Designing an antibody against a bacterial ferredoxin

A phenylalanine at the end of a helix stands out in this site on a bacterial ferredoxin, a large aromatic ring set between two leucines. Our binder is an antibody Fv, the paired variable domains of a heavy chain and a light chain. Every structure and every verdict on binding here comes from computation, and none from measurement.

The target sequence: MAYVITDLCTLCGACVEVCSVECIAEGDEQYYINPEKCIDCGSCYEECSSEAIFSEQDLPADKHGFLYENTNFFLKLLFLRHE

The starting antibody: VH: QVQLQESGPGLVKPSETLSLTCSISGVSISRYLWSWIRQSPGKGLEWIGYIFLSGETNYNPSLKSRLTISVDTSKNQFSLKITSVTAADTAVYYCASILLQGDNLVVYWGQGTPVTVSS VL: EIVLTQSPATLSVSPGGRASLSCRASQSVEDLLSWYQQKPGQAPRLVIYGASNRETDISPRFSGSRSGTDFNLTISRMQSGDFAVYFCQQNFDLPFTFGQGTKLEIK

Structure prediction before any mutation:
Amino acid sequence: MAYVITDLCTLCGACVEVCSVECIAEGDEQYYINPEKCIDCGSCYEECSSEAIFSEQDLPADKHGFLYENTNFFLKLLFLRHE
Amino acid sequence: QVQLQESGPGLVKPSETLSLTCSISGVSISRYLWSWIRQSPGKGLEWIGYIFLSGETNYNPSLKSRLTISVDTSKNQFSLKITSVTAADTAVYYCASILLQGDNLVVYWGQGTPVTVSS
Amino acid sequence: EIVLTQSPATLSVSPGGRASLSCRASQSVEDLLSWYQQKPGQAPRLVIYGASNRETDISPRFSGSRSGTDFNLTISRMQSGDFAVYFCQQNFDLPFTFGQGTKLEIK
């Protein structure tokens, strides 16, 4: 289980500063969590003032697609050309 | 332990449809990038296409008009179809997955399955 | 499409020796270049991704480098398991393409 950043993100960056495993990276439109590094601690969720971050269990149904977009960001970063 | 296994007919008649399935164990298909590659003496290794479960697909333009890659999450499988095959489609077909393991890229390949297009 | 030209086609190296394999891209692929190892009857195995990043459990005897559109794979202190065919692959632009391979064989 991991936390997920959604399109409610305002790019403030507070989540990066509190992540003890450094699993959060900035994209063009939002920050993203690497779910393979996340330890499910919730610090990023507690720090996010735009309330953009959810545990996988609490992820709203209309935001479910962001579960895949957080993973896909890191796969694309390592394997594919980013524009 | 992640394992991928290709299956399908090894012989396909010209003009018919090549249809292969990749069965996945040790990981859910739902999270990663899934890909088909083929290898022939004439063309070497040739990338066919990939699919993210998010629905994003990219196909090799030379095959795009004949090509379908699809996912069946309930069976933990993804598939390849190539219509209107010719001898140029004779190859060993591989499925592959591209995953994250921590900060690292990891790639798993199936064993490969030979497909011959012949009358 | 981007053509990857590998050289030499065949390279003979004594065990314990050093091999240097070349891959030249027809245009810039940035660092999006991978190296695969393939033994007879087996699928390819990723060795290097992102020009220079070793895959998990790949010996530090394997090293990848880039100079512009020229990429090299170097293998030091060759062991019996290193003799195989090596392919480069770019994932910069569609279609993704592979080189034709360099066969690394025992001298």
């Amino acid at each position: 289980m991991a936390y997920v950043i959604t399109d409610l993100c305002t790019l403030c960056g507070a989540c990066v500063e509190v992540c003890s495993v450094e699993c959060i990276a900035e994209g063009d439109e939002q920050y993203y969590i690497n779910p393979e590094k996340c330890i499910d601690c919730g610090s990023c969720y507690e720090e996010c003032s735009s309330e953009a971050i959810f545990s996988e269990q609490d992820l709203p149904a209309d935001k479910h697609g962001f579960l895949y977009e957080n993973t896909n960001f890191f796969l694309k970063l390592l394997f594919l050309r980013h524009e | 332990q992640v394992q991928l296994q290709e299956s399908g007919p090894g012989l396909v008649k010209p003009s018919e449809t090549l249809s292969l399935t990749c069965s996945i164990s040790g990981v859910s298909i739902s999270r990663y990038l899934w890909s088909w590659i083929r290898q022939s003496p004439g063309k070497g290794l040739e990338w066919i296409g990939y699919i993210f479960l998010s629905g994003e697909t990219n196909y090799n333009p030379s095959l795009k008009s004949r090509l379908t890659i699809s996912v069946d999450t309930s069976k933990n499988q993804f598939s390849l179809k190539i219509t209107s095959v010719t001898a140029a489609d004779t190859a060993v077909y591989y499925c592959a997955s591209i995953l994250l393991q921590g900060d690292n890229l990891v790639v798993y390949w199936g064993q490969g399955t030979p497909v011959t297009v012949s009358s | 499409e981007i053509v990857l030209t590998q050289s030499p086609a065949t390279l003979s190296v004594s065990p314990g020796g050093r091999a240097s394999l070349s891959c030249r891209a027809s245009q810039s692929v940035e660092d999006l270049l991978s190296w695969y190892q393939q033994k007879p009857g087996q699928a390819p195995r990723l060795v290097i991704y992102g020009a220079s990043n070793r895959e998990t459990d790949i010996s530090p005897r394997f090293s990848g480098s880039r100079s512009g559109t020229d990429f090299n794979l170097t293998i030091s202190r060759m062991q019996s398991g290193d003799f195989a065919v090596y392919f480069c692959q770019q994932n910069f632009d569609l279609p993704f393409t592979f080189g034709q391979g360099t066969k690394l064989e025992i001298k």

Residues are numbered sequentially along each chain, without a standard antibody scheme. At the start, both chains gather around the target's Phe79 and Leu80. Heavy-chain Arg31, Glu56 and Asp103 form salt bridges with the target's Glu56, Lys76 and Lys37, respectively. Each design alters the running best, initially this antibody, and is compared with it.

What happens when heavy-chain Asn104 changes to Tyr? Predicted binding stays about the same. Either side chain at this CDR-H3 position only grazes the target's Leu78. The antibody shifts, gaining contacts with the target's Tyr68 and Phe79 while losing some with Glu36, Asn72 and Leu75, a trade that may even out. The change is not kept.

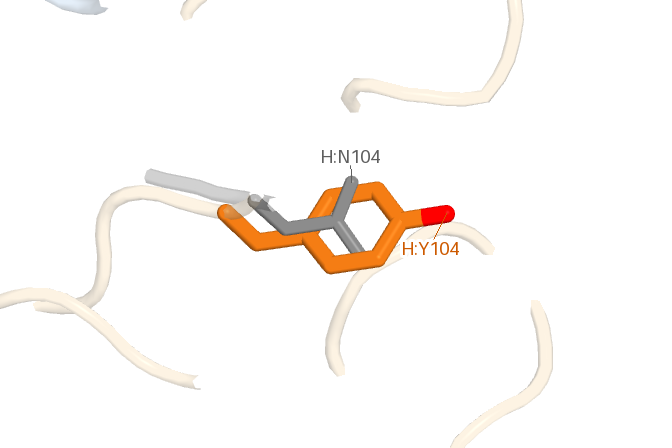
Heavy-chain Asn104 to Tyr, with the old side chain gray and the new one orange; target residues, blue in these close-ups, are too distant to appear here. Each close-up shows one of several predicted models, with close polar atoms joined by dashes; only those that persist from model to model count as bonds in the text.

How about heavy-chain Arg31 to Ser together with heavy-chain Glu56 to Trp? The pair is predicted to leave binding roughly level. Both salt bridges vanish: Ser31 in CDR-H1 finds no steady partner, and Trp56 in CDR-H2 rests against the target's Leu67. The antibody also sits differently, which makes either change hard to judge alone. Neither is carried forward.

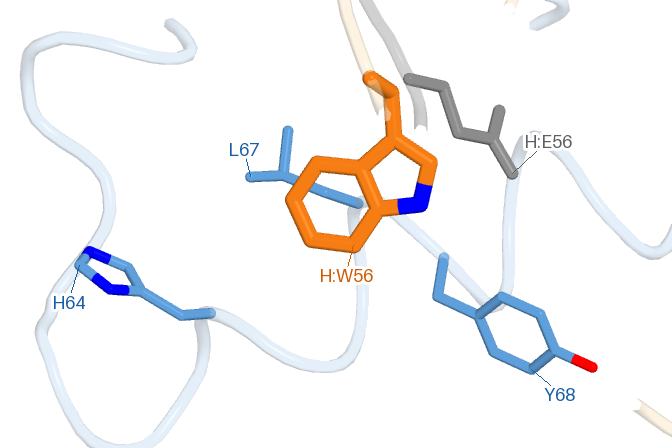
Heavy-chain Glu56 to Trp near the target's His64, Leu67 and Tyr68, with the old binder overlaid on the new pose.

What does heavy-chain Gly102 to Lys do? It makes little difference to predicted binding. This CDR-H3 residue hydrogen bonds to the target's Asn34 through its backbone, and lysine keeps that bond, which probably explains the tolerance. Gly102 stays.

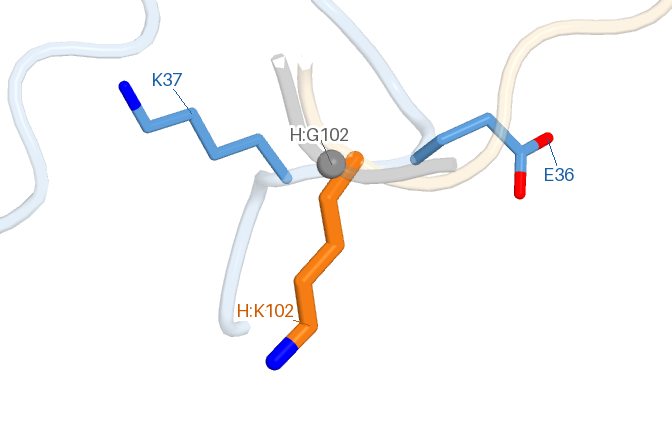
Heavy-chain Gly102 to Lys beside the target's Glu36 and Lys37.

And heavy-chain Glu56 to Pro? Binding is expected to hold steady. The salt bridge to the target's Lys76 goes, and proline makes no lasting contact in its place. That bridge seems dispensable in this design, perhaps because water competes well for surface charges. The running best is unchanged.

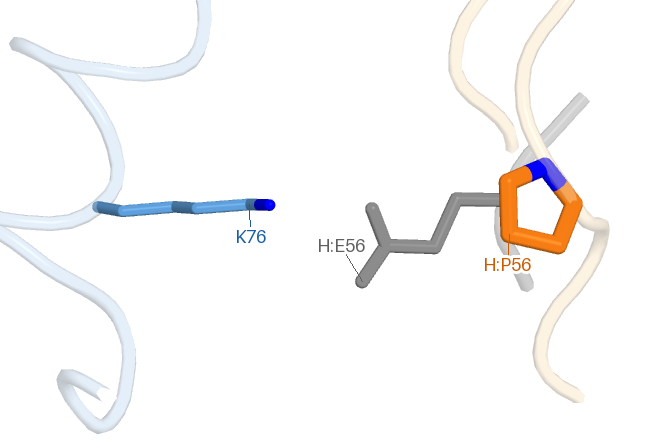
Heavy-chain Glu56 to Pro beside the target's Lys76.

What comes of changing heavy-chain Leu33 to Phe? The prediction is essentially a tie. In CDR-H1, leucine just brushes the target's Leu75, whereas the larger ring lies against both Leu75 and Phe79. The chemistry suits this oily patch, yet the extra contact brings no clear gain, and Leu33 remains.

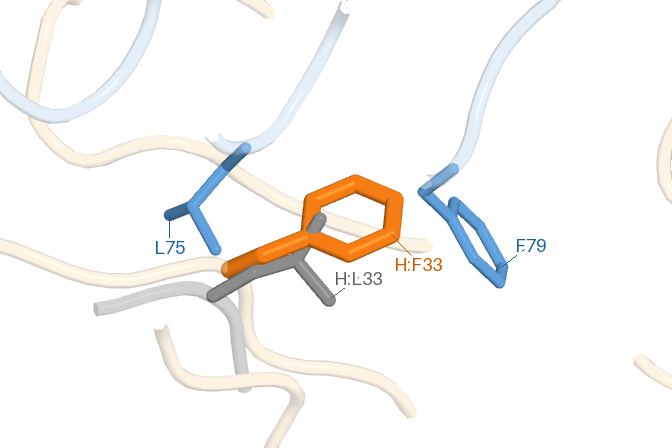
Heavy-chain Leu33 to Phe with the target's Leu75 and Phe79.

How does light-chain Tyr49 to Val fare? It is predicted to diminish binding. This framework tyrosine has only a glancing contact with the target's Leu78, but with valine the antibody cannot be placed confidently. So faint a contact hardly explains the loss, though the ring might also support the neighboring loops. Tyr49 is retained.

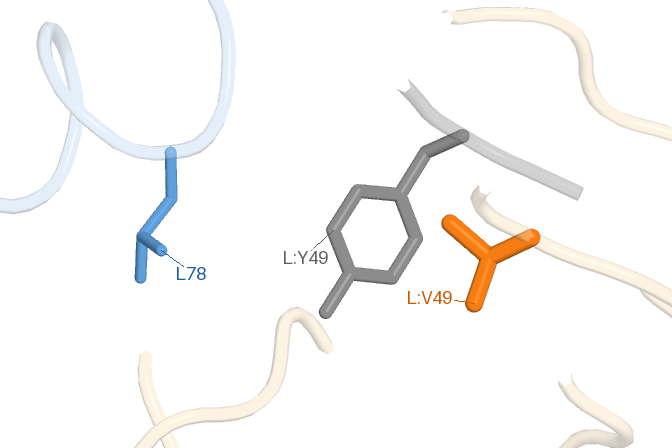
Light-chain Tyr49 to Val near the target's Leu78.

What if heavy-chain Tyr32 changes to Gln? This is predicted to boost binding. The CDR-H1 tyrosine's hydrogen bond to the target's Glu36 is lost, and glutamine only skims Leu75. Elsewhere, light-chain Asn91 gains contact with the target's Leu80, while heavy-chain Phe52 loses touch with its Leu75. These contacts offer no clear reason for the gain. The design with Gln32 becomes the running best.

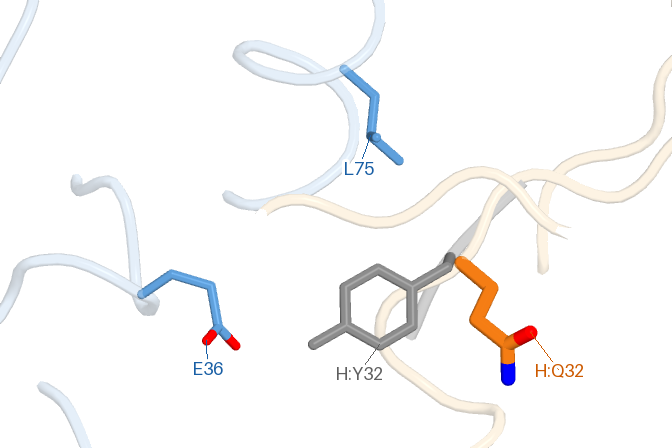
Heavy-chain Tyr32 to Gln with the target's Glu36 and Leu75.

What about heavy-chain Leu100 to Val? Predicted binding diminishes. From CDR-H3, leucine nestles against the target's Glu36, Thr71, Phe74 and Leu75, while the valine design has no reliable placement. Valine is also hydrophobic, but it is shorter and branches nearer the backbone, so it probably cannot fill the same space. Leu100 stays.

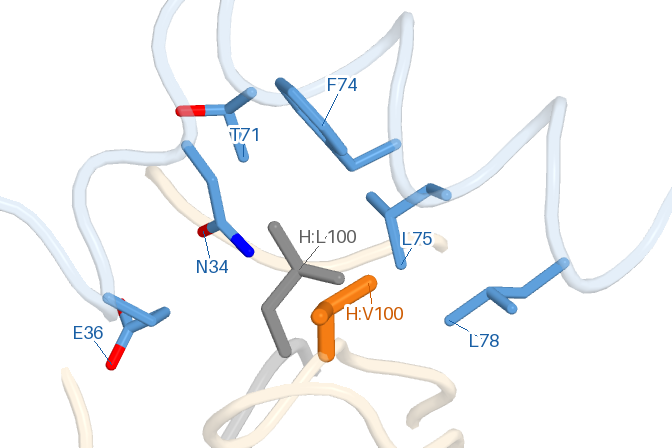
Heavy-chain Leu100 to Val among the target's Asn34, Glu36, Thr71, Phe74, Leu75 and Leu78.

What follows from heavy-chain Leu53 to Tyr plus heavy-chain Ser54 to Thr? Together they are predicted to diminish binding sharply. In the running best, these CDR-H2 neighbors face a target helix, Leu53 leaning on its Tyr68 and Ser54 grazing its Asn72. The new design's position is uncertain. Added bulk may crowd the helix, but neither change can be blamed alone, and both are dropped.

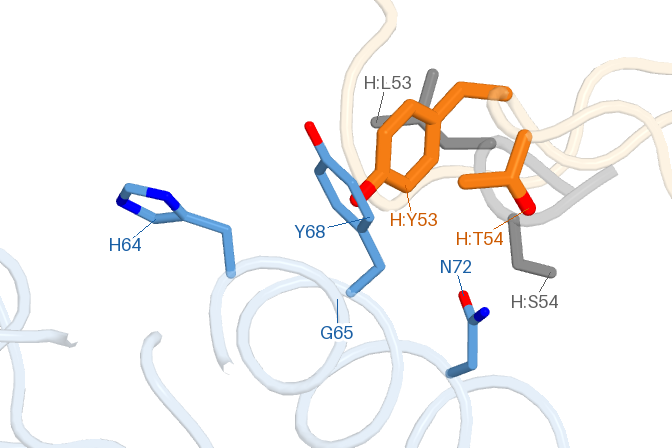
Heavy-chain Leu53 to Tyr and Ser54 to Thr, overlaid on the earlier pose, near the target's His64, Gly65, Tyr68 and Asn72.

How do heavy-chain Arg31 to Trp and heavy-chain Ser54 to Arg work together? The combination diminishes binding in the prediction. Arg31 now touches the target's Pro35 and forms salt bridges with its Glu36 and Glu56. Tryptophan keeps Pro35 and reaches Leu67 and Thr71, but has no charge to offer. Arg54 lies against the target's Tyr68 where serine skimmed Asn72, and light-chain Asn91 loses its contact with the target's Leu80. The missing bridges could matter, although the earlier design with Ser31 managed without an arginine here. Neither change is kept.

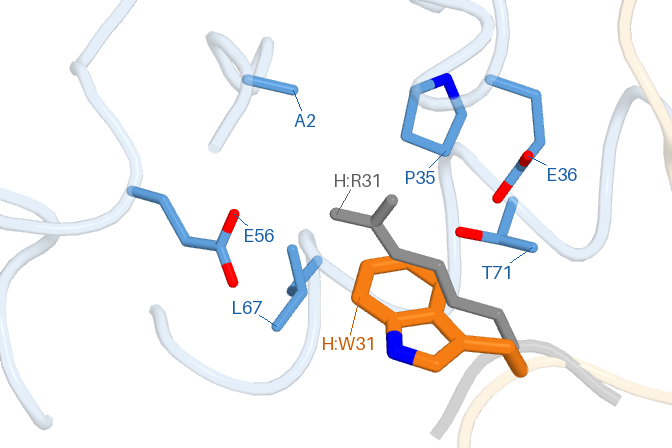
Heavy-chain Arg31 to Trp with the target's Ala2, Pro35, Glu36, Glu56, Leu67 and Thr71.

What is the effect of heavy-chain Ile98 to Pro with heavy-chain Leu105 to Pro? The pair is expected to diminish binding severely. Ile98 lightly touches the target's Leu75 and Phe79, and Leu105 covers its Leu78 and Phe79. With the prolines, no dependable arrangement emerges. Proline restricts the backbone and lacks an amide hydrogen, so two of them may distort CDR-H3 as well as shorten its reach. Both are discarded.

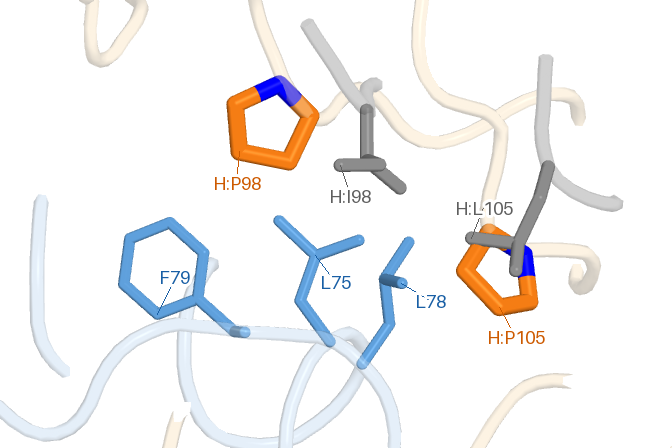
Heavy-chain Ile98 to Pro and Leu105 to Pro by the target's Leu75, Leu78 and Phe79.

What does heavy-chain Asp103 to Tyr bring? A steep fall in predicted binding. The CDR-H3 aspartate sits against the target's Lys37 and forms a salt bridge with it, while the tyrosine design cannot be positioned with confidence. A bulky neutral ring may fail here through lost charge, crowding or both. Asp103 remains.

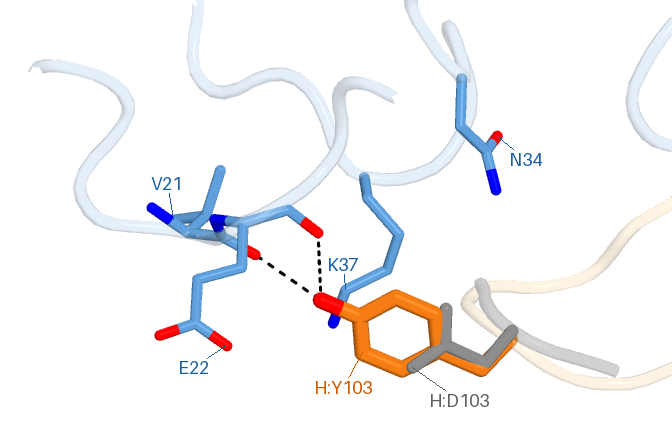
Heavy-chain Asp103 to Tyr near the target's Val21, Glu22, Asn34 and Lys37.

What happens with heavy-chain Glu56 to Asp? The change is predicted to diminish binding. The shorter acid still forms the salt bridge with the target's Lys76, so the contacts leave the result unexplained. Since proline was tolerated here in an earlier design, the bridge alone is a poor guide. Glu56 is retained.

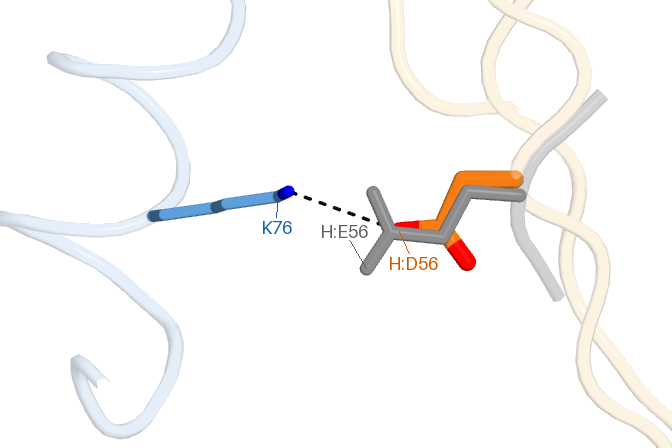
Heavy-chain Glu56 to Asp beside the target's Lys76.

How does light-chain Leu32 to Phe compare? Modelled binding hardly moves. The CDR-L1 leucine lies against the target's Leu80 and Arg81, and phenylalanine keeps both while adding Phe79. Either hydrophobic side chain seems adequate, and the running best keeps its leucine.

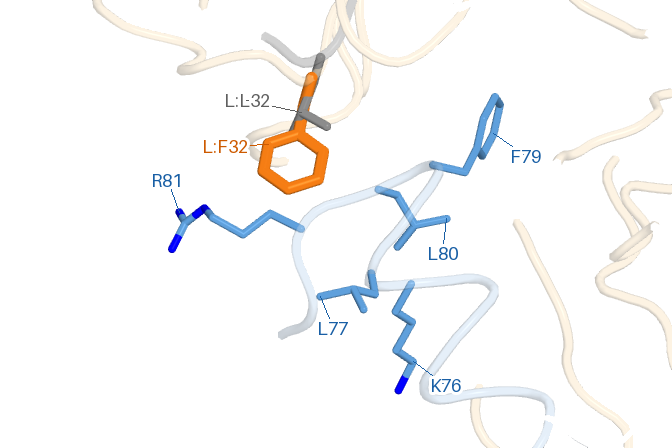
Light-chain Leu32 to Phe with the target's Lys76, Leu77, Phe79, Leu80 and Arg81.

And what of heavy-chain Trp34 to Leu? Binding gets a predicted boost. Neither residue at this CDR-H1 position steadily touches the target, but heavy-chain Phe52 regains its contact with the target's Leu75. The effect is presumably indirect, with a smaller side chain letting nearby loops settle differently. Leu34 joins Gln32 in the running best.

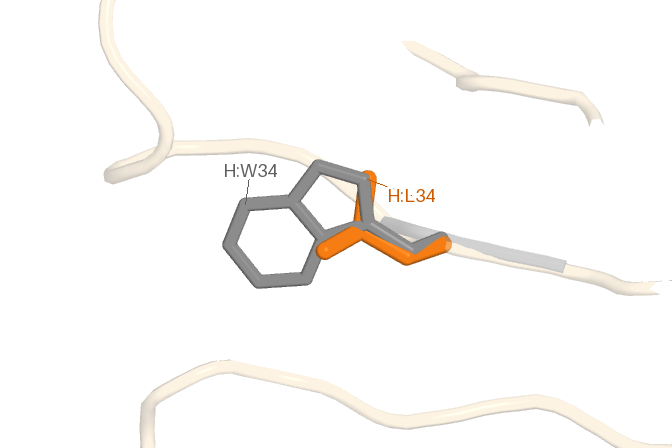
Heavy-chain Trp34 to Leu, with no target residue near enough to draw.

What results from heavy-chain Leu53 to Pro alongside heavy-chain Ile98 to Val? The two are predicted to boost binding. Pro53 keeps leucine's contact with the target's Tyr68, which heavy-chain Ser54 now meets too. Val98 rests on the target's Phe79, whereas isoleucine only brushed Leu75 in the running best. Compact side chains may let the loops sit more snugly, though the credit cannot be divided. Both changes are carried forward.

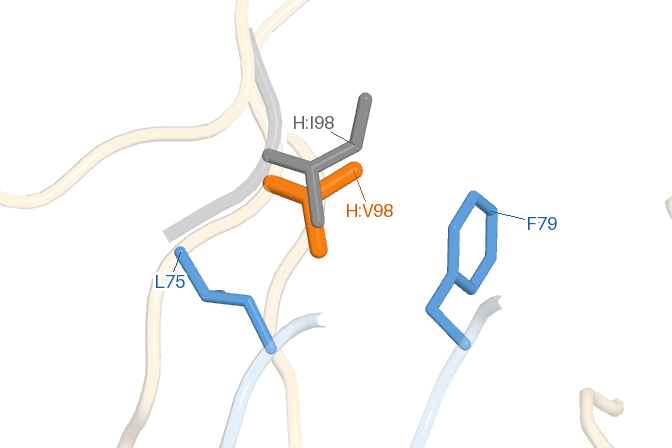
Heavy-chain Ile98 to Val with the target's Leu75 and Phe79.

That design is the best overall, combining heavy-chain Tyr32 to Gln, Trp34 to Leu, Leu53 to Pro and Ile98 to Val. It is predicted to bind far better than the start, although confidence in its modelled interface is only moderate.

The final antibody: VH: QVQLQESGPGLVKPSETLSLTCSISGVSISRQLLSWIRQSPGKGLEWIGYIFPSGETNYNPSLKSRLTISVDTSKNQFSLKITSVTAADTAVYYCASVLLQGDNLVVYWGQGTPVTVSS VL: EIVLTQSPATLSVSPGGRASLSCRASQSVEDLLSWYQQKPGQAPRLVIYGASNRETDISPRFSGSRSGTDFNLTISRMQSGDFAVYFCQQNFDLPFTFGQGTKLEIK

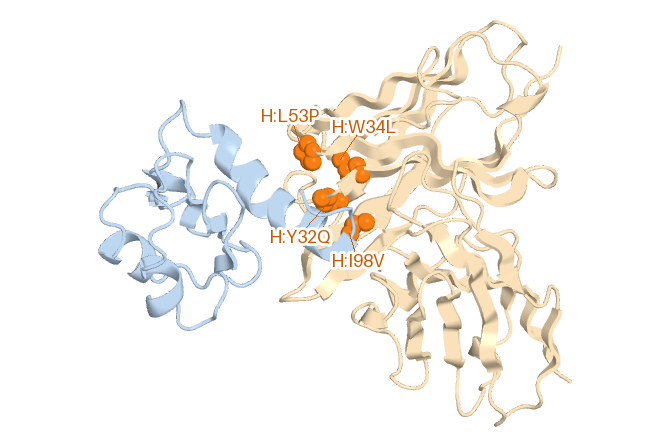
The final complex, target pale blue and binder pale orange, with side chains that differ from the start as orange spheres.

For this target, the predictions favor hydrophobic cover over Leu78, Phe79 and Leu80, supplied by heavy-chain Leu33, Tyr50, Phe52, Val98 and Leu105 and light-chain Leu32, Tyr49 and Phe96. They favor leucine's reach at heavy-chain 100, against the target's Phe74 and Leu75, and a small acid at heavy-chain 103, facing its Lys37. Heavy-chain Arg31 complements the target's glutamates, though it has not been tested alone. Residues smaller than the originals do well at heavy-chain 32 and 34, and jointly at 53 and 98.

Extra aromatic bulk at heavy-chain 33 or light-chain 32 brings no predicted gain. The predictions argue against valine at heavy-chain 100 or light-chain 49, tyrosine at heavy-chain 103 and aspartate at heavy-chain 56. Among heavy-chain pairs, they disfavor Tyr53 with Thr54, Trp31 with Arg54, and prolines at both 98 and 105.